Scientist: The target is a DUF1349 domain-containing protein from Bacillales: MWQNYEWLNKPTEIDNQQQLKFTTAGDTDFWRNTYYGFNRMTGHALLKPVPAPSFSCRIEVKLHPHQTYDQAGILLYLNEDNWLKVSAEFIPDGKSHLGAVVTSFGYSDWSSRDIDNTVFDQPLTFELVCNQQDVELYFIDGETKEQLRIAHLHAEGDWKVGPYACSPNLEGQGCDVEVLAFDCRTK

The starting design is a 68-residue minibinder: MLRLYLEVPIDSERYKSIEIYKIPKDDEIKFAVKARWRNGTRIIQFFPNAEKLEEYYEFVGVEIDLRR

The two are predicted to dock like this:
Amino acid sequence: MWQNYEWLNKPTEIDNQQQLKFTTAGDTDFWRNTYYGFNRMTGHALLKPVPAPSFSCRIEVKLHPHQTYDQAGILLYLNEDNWLKVSAEFIPDGKSHLGAVVTSFGYSDWSSRDIDNTVFDQPLTFELVCNQQDVELYFIDGETKEQLRIAHLHAEGDWKVGPYACSPNLEGQGCDVEVLAFDCRTK
Amino acid sequence: MLRLYLEVPIDSERYKSIEIYKIPKDDEIKFAVKARWRNGTRIIQFFPNAEKLEEYYEFVGVEIDLRR
Repeated sequence: MWQNYEWLNKPTEIDNQQQLKFTTAGDTDFWRNTYYGFNRMTGHALLKPVPAPSFSCRIEVKLHPHQTYDQAGILLYLNEDNWLKVSAEFIPDGKSHLGAVVTSFGYSDWSSRDIDNTVFDQPLTFELVCNQQDVELYFIDGETKEQLRIAHLHAEGDWKVGPYACSPNLEGQGCDVEVLAFDCRTK
Repeated sequence: MLRLYLEVPIDSERYKSIEIYKIPKDDEIKFAVKARWRNGTRIIQFFPNAEKLEEYYEFVGVEIDLRR
């Protein structure tokens, strides 16, 4: 099921008997430089080589968030200076975010769209469509497919892709994550 | 301090606004872009030079000429 996947920052608690389940550690994130020189490459990701230069991936993930910015989704990763993530990010006292961060040249950007916290009551589905160096990121809600971000990969190399999650709050408890499905297909 | 350099004229179904700022003291990142999509998405991007900024926006169908 998860053969040929390797952990980036492996969680201490993993249950992979039926579904991939794990608990994030507190003080974990993926971010490079653009917020007061902040650098955190401590998020958890289970990654495999991308199947082709053009491919798509879809995740179905259930997240049990507790604190601001508990998050889960897809990471597309080359190295610490070149990656992107798409996820749902929990915000307890307002609207949560469907968001993306694209990191190029060691500098993270940011995009987000507001969504009600009730979306965490059900599994969340994201899709990443990569066409050579061009990436489209989607949130899927039943029959509807909403584009969240368009990105361009400036670096070439041996990109990897897989589920990710993190809990950025310092001294936080982390959150439980269930990966219900993760599929990659060549185009 | 970031100062607005260019507010891009927009005729796009996706983009509501694109504002370009120069970053005067960073040798690696010269431009920041604040963009909004019509669906409410907020975007902040960083580019090392005009060529990479123009290349990205050409890809998404918005022509920008920073040499004017």

How does it sit?

Colleague: All the structures and outcomes here are computed predictions, not measurements. The binder's fourth strand pairs with a target strand, R42 and I44 making backbone hydrogen bonds to target S112 and W110. Binder W37 lies across target residues 147 to 150, the binder's helix meets target I150, and a binder loop covers target Y107.

Scientist: The first step is T41V, in the fourth strand, where threonine only grazes target S111, S112, R113 and L148. How does it compare with the start?

Colleague: It is predicted to bind better and becomes the working design. Valine rests against target R113 and L148, probably suiting their nonpolar parts better than a hydroxyl does. Binder N39 gains a hydrogen bond to the backbone of target Q147, while binder Y56 loses target A151.

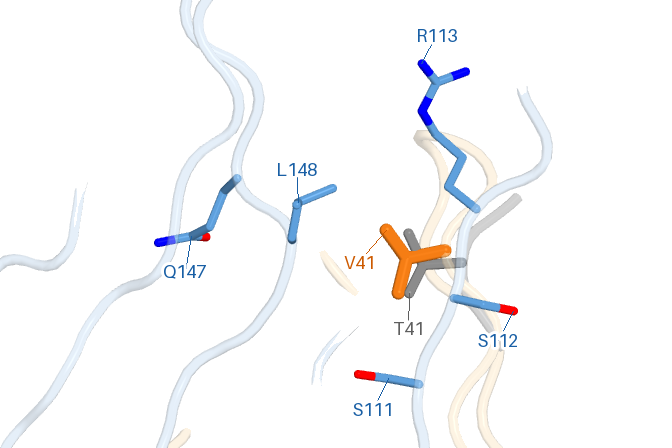
T41V near target R113 and L148, with the old side chain gray, the new one orange and target residues blue. In every panel, a dashed line is a polar contact in that particular model; only those that persist from model to model count as bonds in the text.

Scientist: I44 pairs with target W110 and leans against it. Does I44F help or hurt?

Colleague: Neither, in the predictions, so isoleucine stays. Phenylalanine keeps both contacts, and its larger ring apparently adds nothing useful.

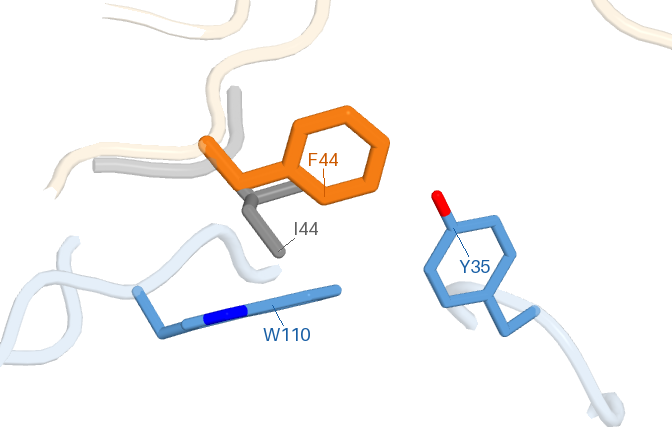
I44F with target Y35 and W110.

Scientist: W37, in the third strand, covers target Q147, L148, R149 and I150. Does W37V raise binding?

Colleague: It doesn't; predicted binding falls sharply. The variant cannot be placed reliably, so its contacts are unknown. Valine is probably too small to cover that stretch.

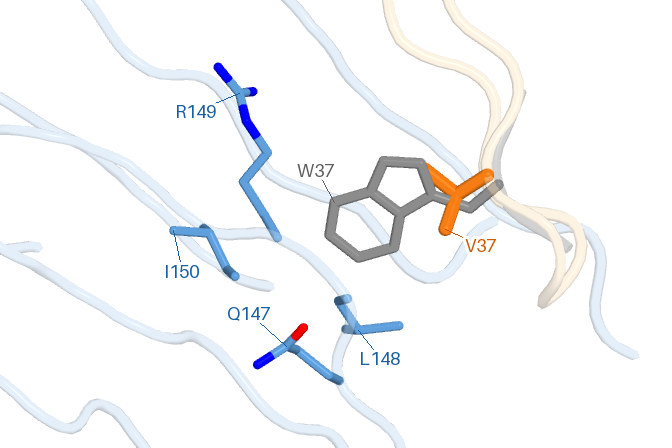
W37V with target Q147 through I150.

Scientist: I43, in the fourth strand, touches target S111 and R149. How does I43R compare with the working design?

Colleague: It is expected to bind far worse, with no dependable arrangement of the complex. A long, positive side chain beside target R149 may bring both crowding and repulsion.

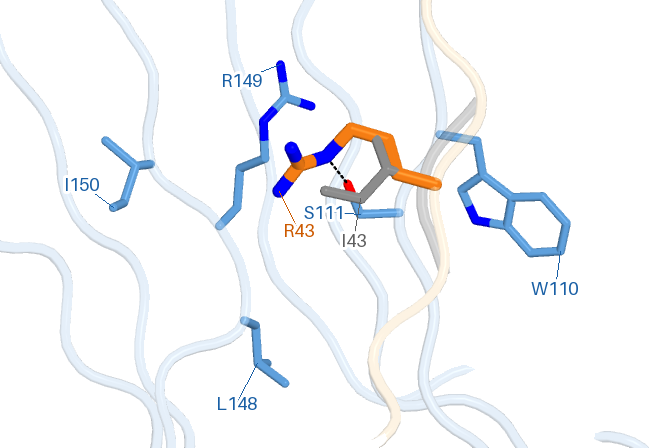
I43R with target W110, S111 and L148 through I150.

Scientist: Loop residue E28 lies against target Y107. Does E28D help or hurt?

Colleague: It helps predicted binding and is carried forward. Aspartate keeps that contact and adds a hydrogen bond to Y107. The shorter chain seems to position the same charged group better.

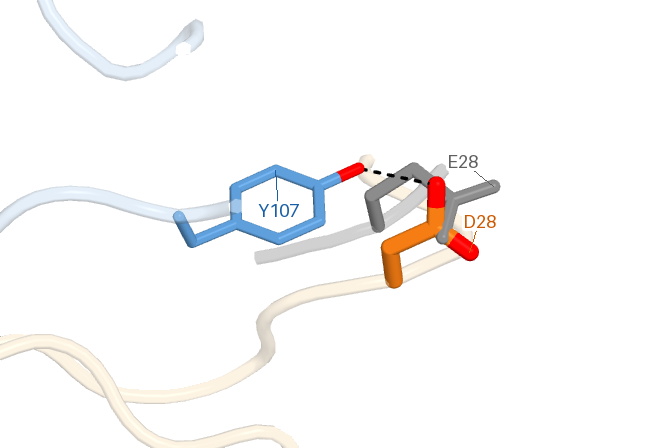
E28D with target Y107.

Scientist: G40, in the fourth strand, just brushes target S112 and R113. Does G40R raise binding?

Colleague: No, modelled binding drops a long way, and no trustworthy pose emerges. There may be no room for a large side chain, or the backbone may need a shape that glycine adopts easily.

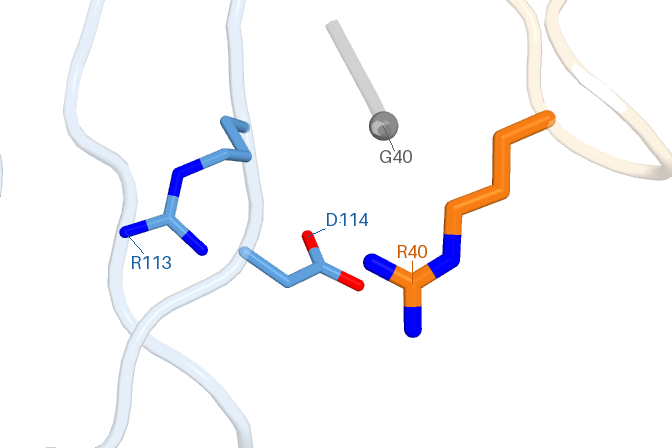
G40R laid over the earlier design's pose, with target R113 and D114.

Scientist: Now take W37L with Y56I. The tryptophan spans target Q147 through I150, and Y56, on the helix, hydrogen-bonds to the backbone of target I150. How does the pair compare?

Colleague: Predicted binding is far worse, and the binder's placement is uncertain. Leucine offers less surface and isoleucine lacks tyrosine's hydroxyl, so either substitution, or both, could be responsible.

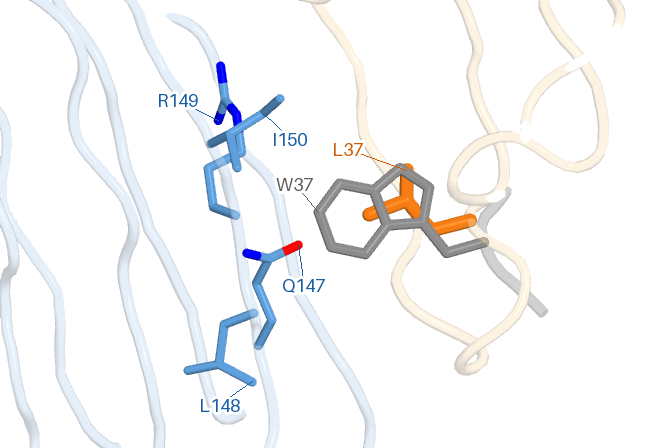
W37L with target Q147 through I150.

Scientist: K52Y and F59L come together on the helix. In the working design K52 has no consistent partner, while F59 touches target D134 and I150. Do they help or hurt?

Colleague: They help, by the predictions, and both are kept. Y52 settles against target F105 and H154, while L59 keeps D134 but gives up I150. Binder P48 and Y56 regain packing against target F105 and I150, respectively. The new aromatic packing is a plausible reason, but neither substitution is tried alone.

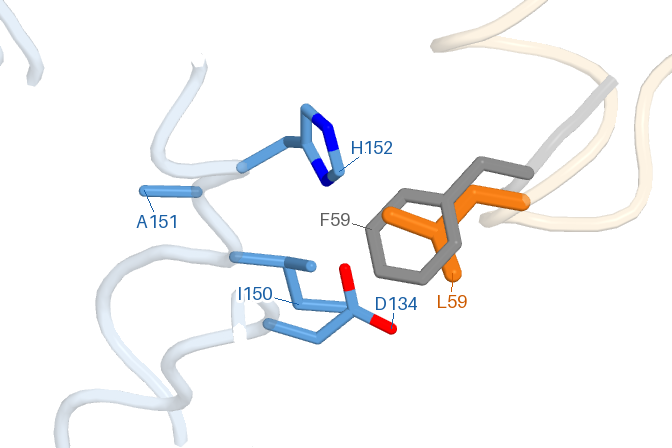
F59L with target D134, I150, A151 and H152.

Scientist: W37 now covers target Q147, L148 and R149, and binder loop residue V62 has no lasting contact. Does W37R with V62I raise binding?

Colleague: It doesn't; it lowers computed binding. R37 hydrogen-bonds to target Q147 but loses the ring's packing, the likelier cause, as I62 still has no partner. Binder R14 also loses target Q147 and I150, and binder V41 loses target R113.

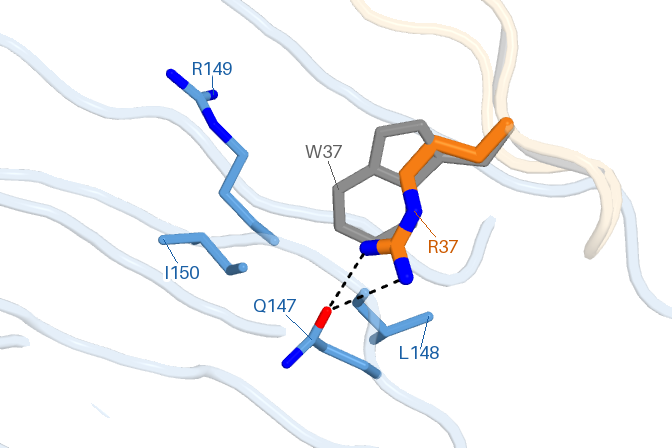
W37R with target Q147 through I150.

Scientist: Neither K30, in the third strand, nor L66, in a loop, steadily touches the target. How does the binder compare after K30P and L66V?

Colleague: It is predicted to bind comparably, so neither is adopted. The new residues make no steady contact either, which may explain it.

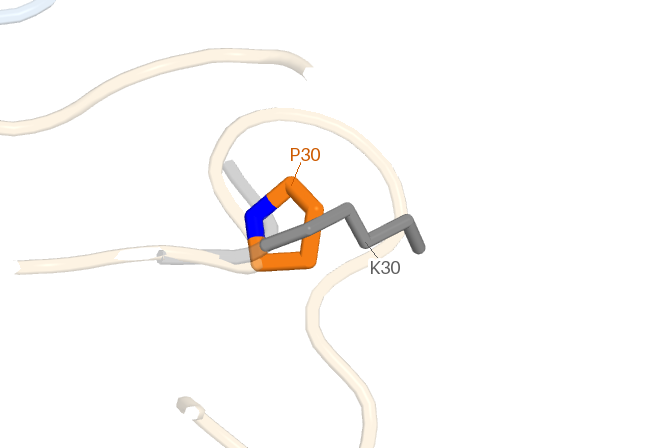
K30P, with no target residue near enough to draw.

Scientist: Binder loop residue Y15 also lacks a regular partner. Does Y15F help or hurt?

Colleague: Neither, as modelled, and tyrosine stays. Phenylalanine gains no contact, and neighboring R14 slips off target I150. The hydroxyl appears to matter little.

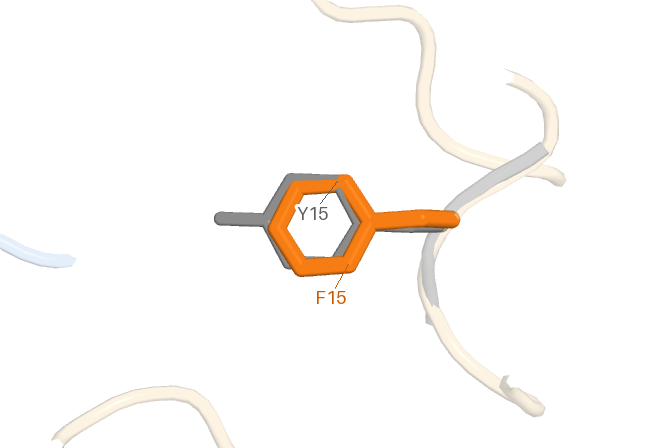
Y15F, with no target residue close enough to show.

Scientist: Does W37R alone raise binding, replacing the ring over target Q147, L148 and R149?

Colleague: No, predicted binding falls, so the loss doesn't require V62I. Arginine again hydrogen-bonds to Q147, while binder R14, V41 and I43 lose contacts with target Q147, R113 and R149, respectively. A polar bond seems a poor exchange for a broad ring that may also support its neighbors.

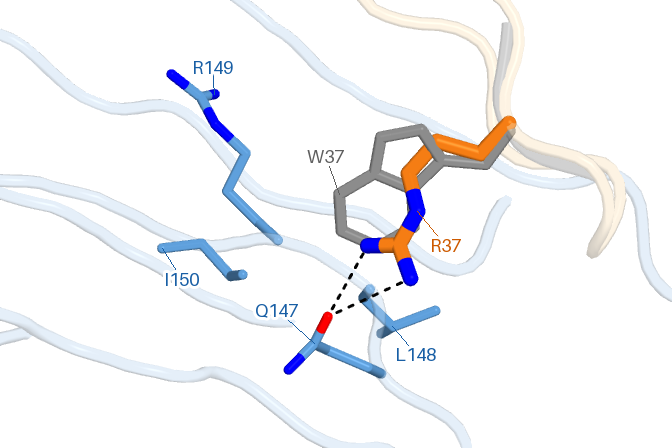
W37R beside target Q147, L148, R149 and I150.

Scientist: G40Q replaces the glycine skimming target S112 and R113. How does that compare?

Colleague: It is computed to bind far worse, without a credible pose. Glutamine is neutral, so charge alone cannot explain both substitutions here. Tight space or backbone shape fits both.

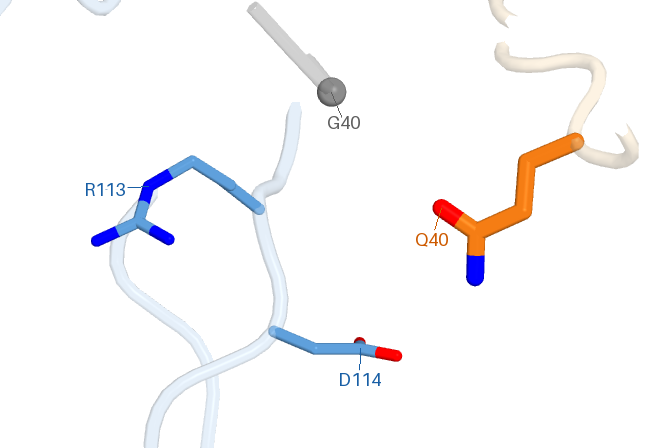
G40Q laid over the earlier design's pose, with target R113 and D114.

Scientist: W37M swaps the ring on target Q147, L148 and R149 for a flexible, nonpolar chain. Does it help or hurt?

Colleague: It hurts predicted binding. Methionine only grazes Q147. Taken together, the substitutions here suggest that this patch needs tryptophan's broad, flat surface, beyond simple hydrophobicity.

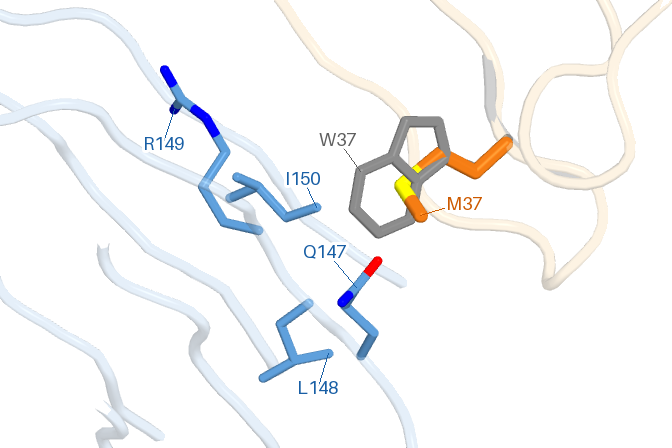
W37M with target Q147 through I150.

Scientist: Loop residue R14 hydrogen-bonds to target Q147 and rests on I150. Does R14L raise binding?

Colleague: It doesn't; modelled binding is flat, and arginine stays. Leucine scarcely reaches either residue, which suggests those contacts contribute little.

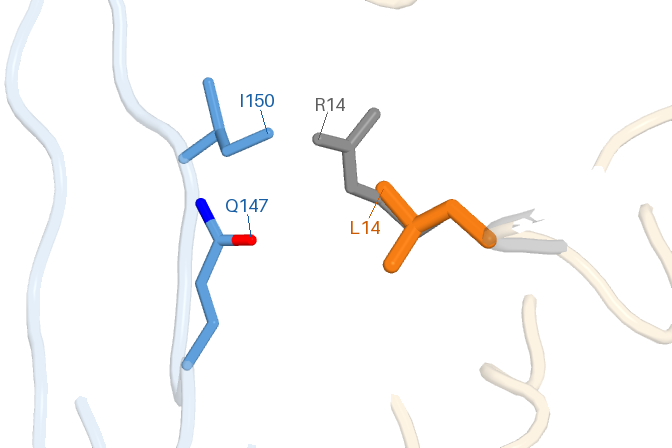
R14L with target Q147 and I150.

Scientist: Which design comes out best?

Colleague: The one carrying T41V, E28D, K52Y and F59L. It is predicted to bind far better than the start, with a confidently modelled interface. Its sequence is: MLRLYLEVPIDSERYKSIEIYKIPKDDDIKFAVKARWRNGVRIIQFFPNAEYLEEYYELVGVEIDLRR

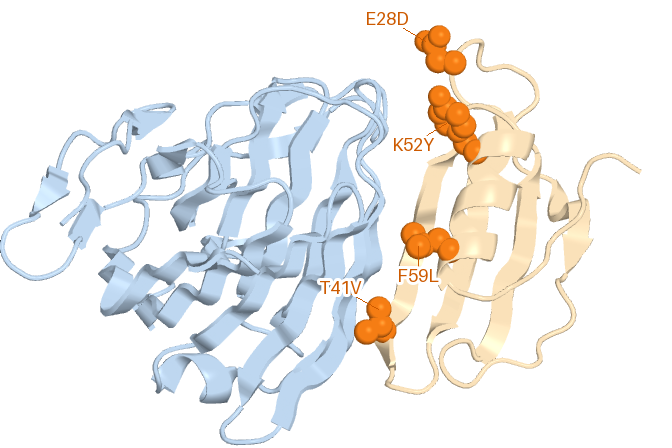
The whole final complex, with the target pale blue, the binder pale orange and side chains that differ from the start as orange spheres.

Scientist: So what does this target want from a binder?

Colleague: The predictions favor a strand paired with target W110 and S112, with valine at binder position 41 against target R113 and L148, and isoleucine at 43 against S111 and R149. Binder R42 adds a salt bridge to target D114, though no step tests it. They favor tryptophan at binder position 37 across target Q147 through R149, glycine at 40, and a short aspartate at 28 bonding to target Y107. On the helix, they favor Y52 and L59 as a pair, with the tyrosine against target F105 and H154.

They argue against smaller or flexible replacements for binder W37, long side chains at 40, and arginine at 43. The substitutions tried at binder positions 14, 15, 30, 44 and 66 leave predicted binding about the same.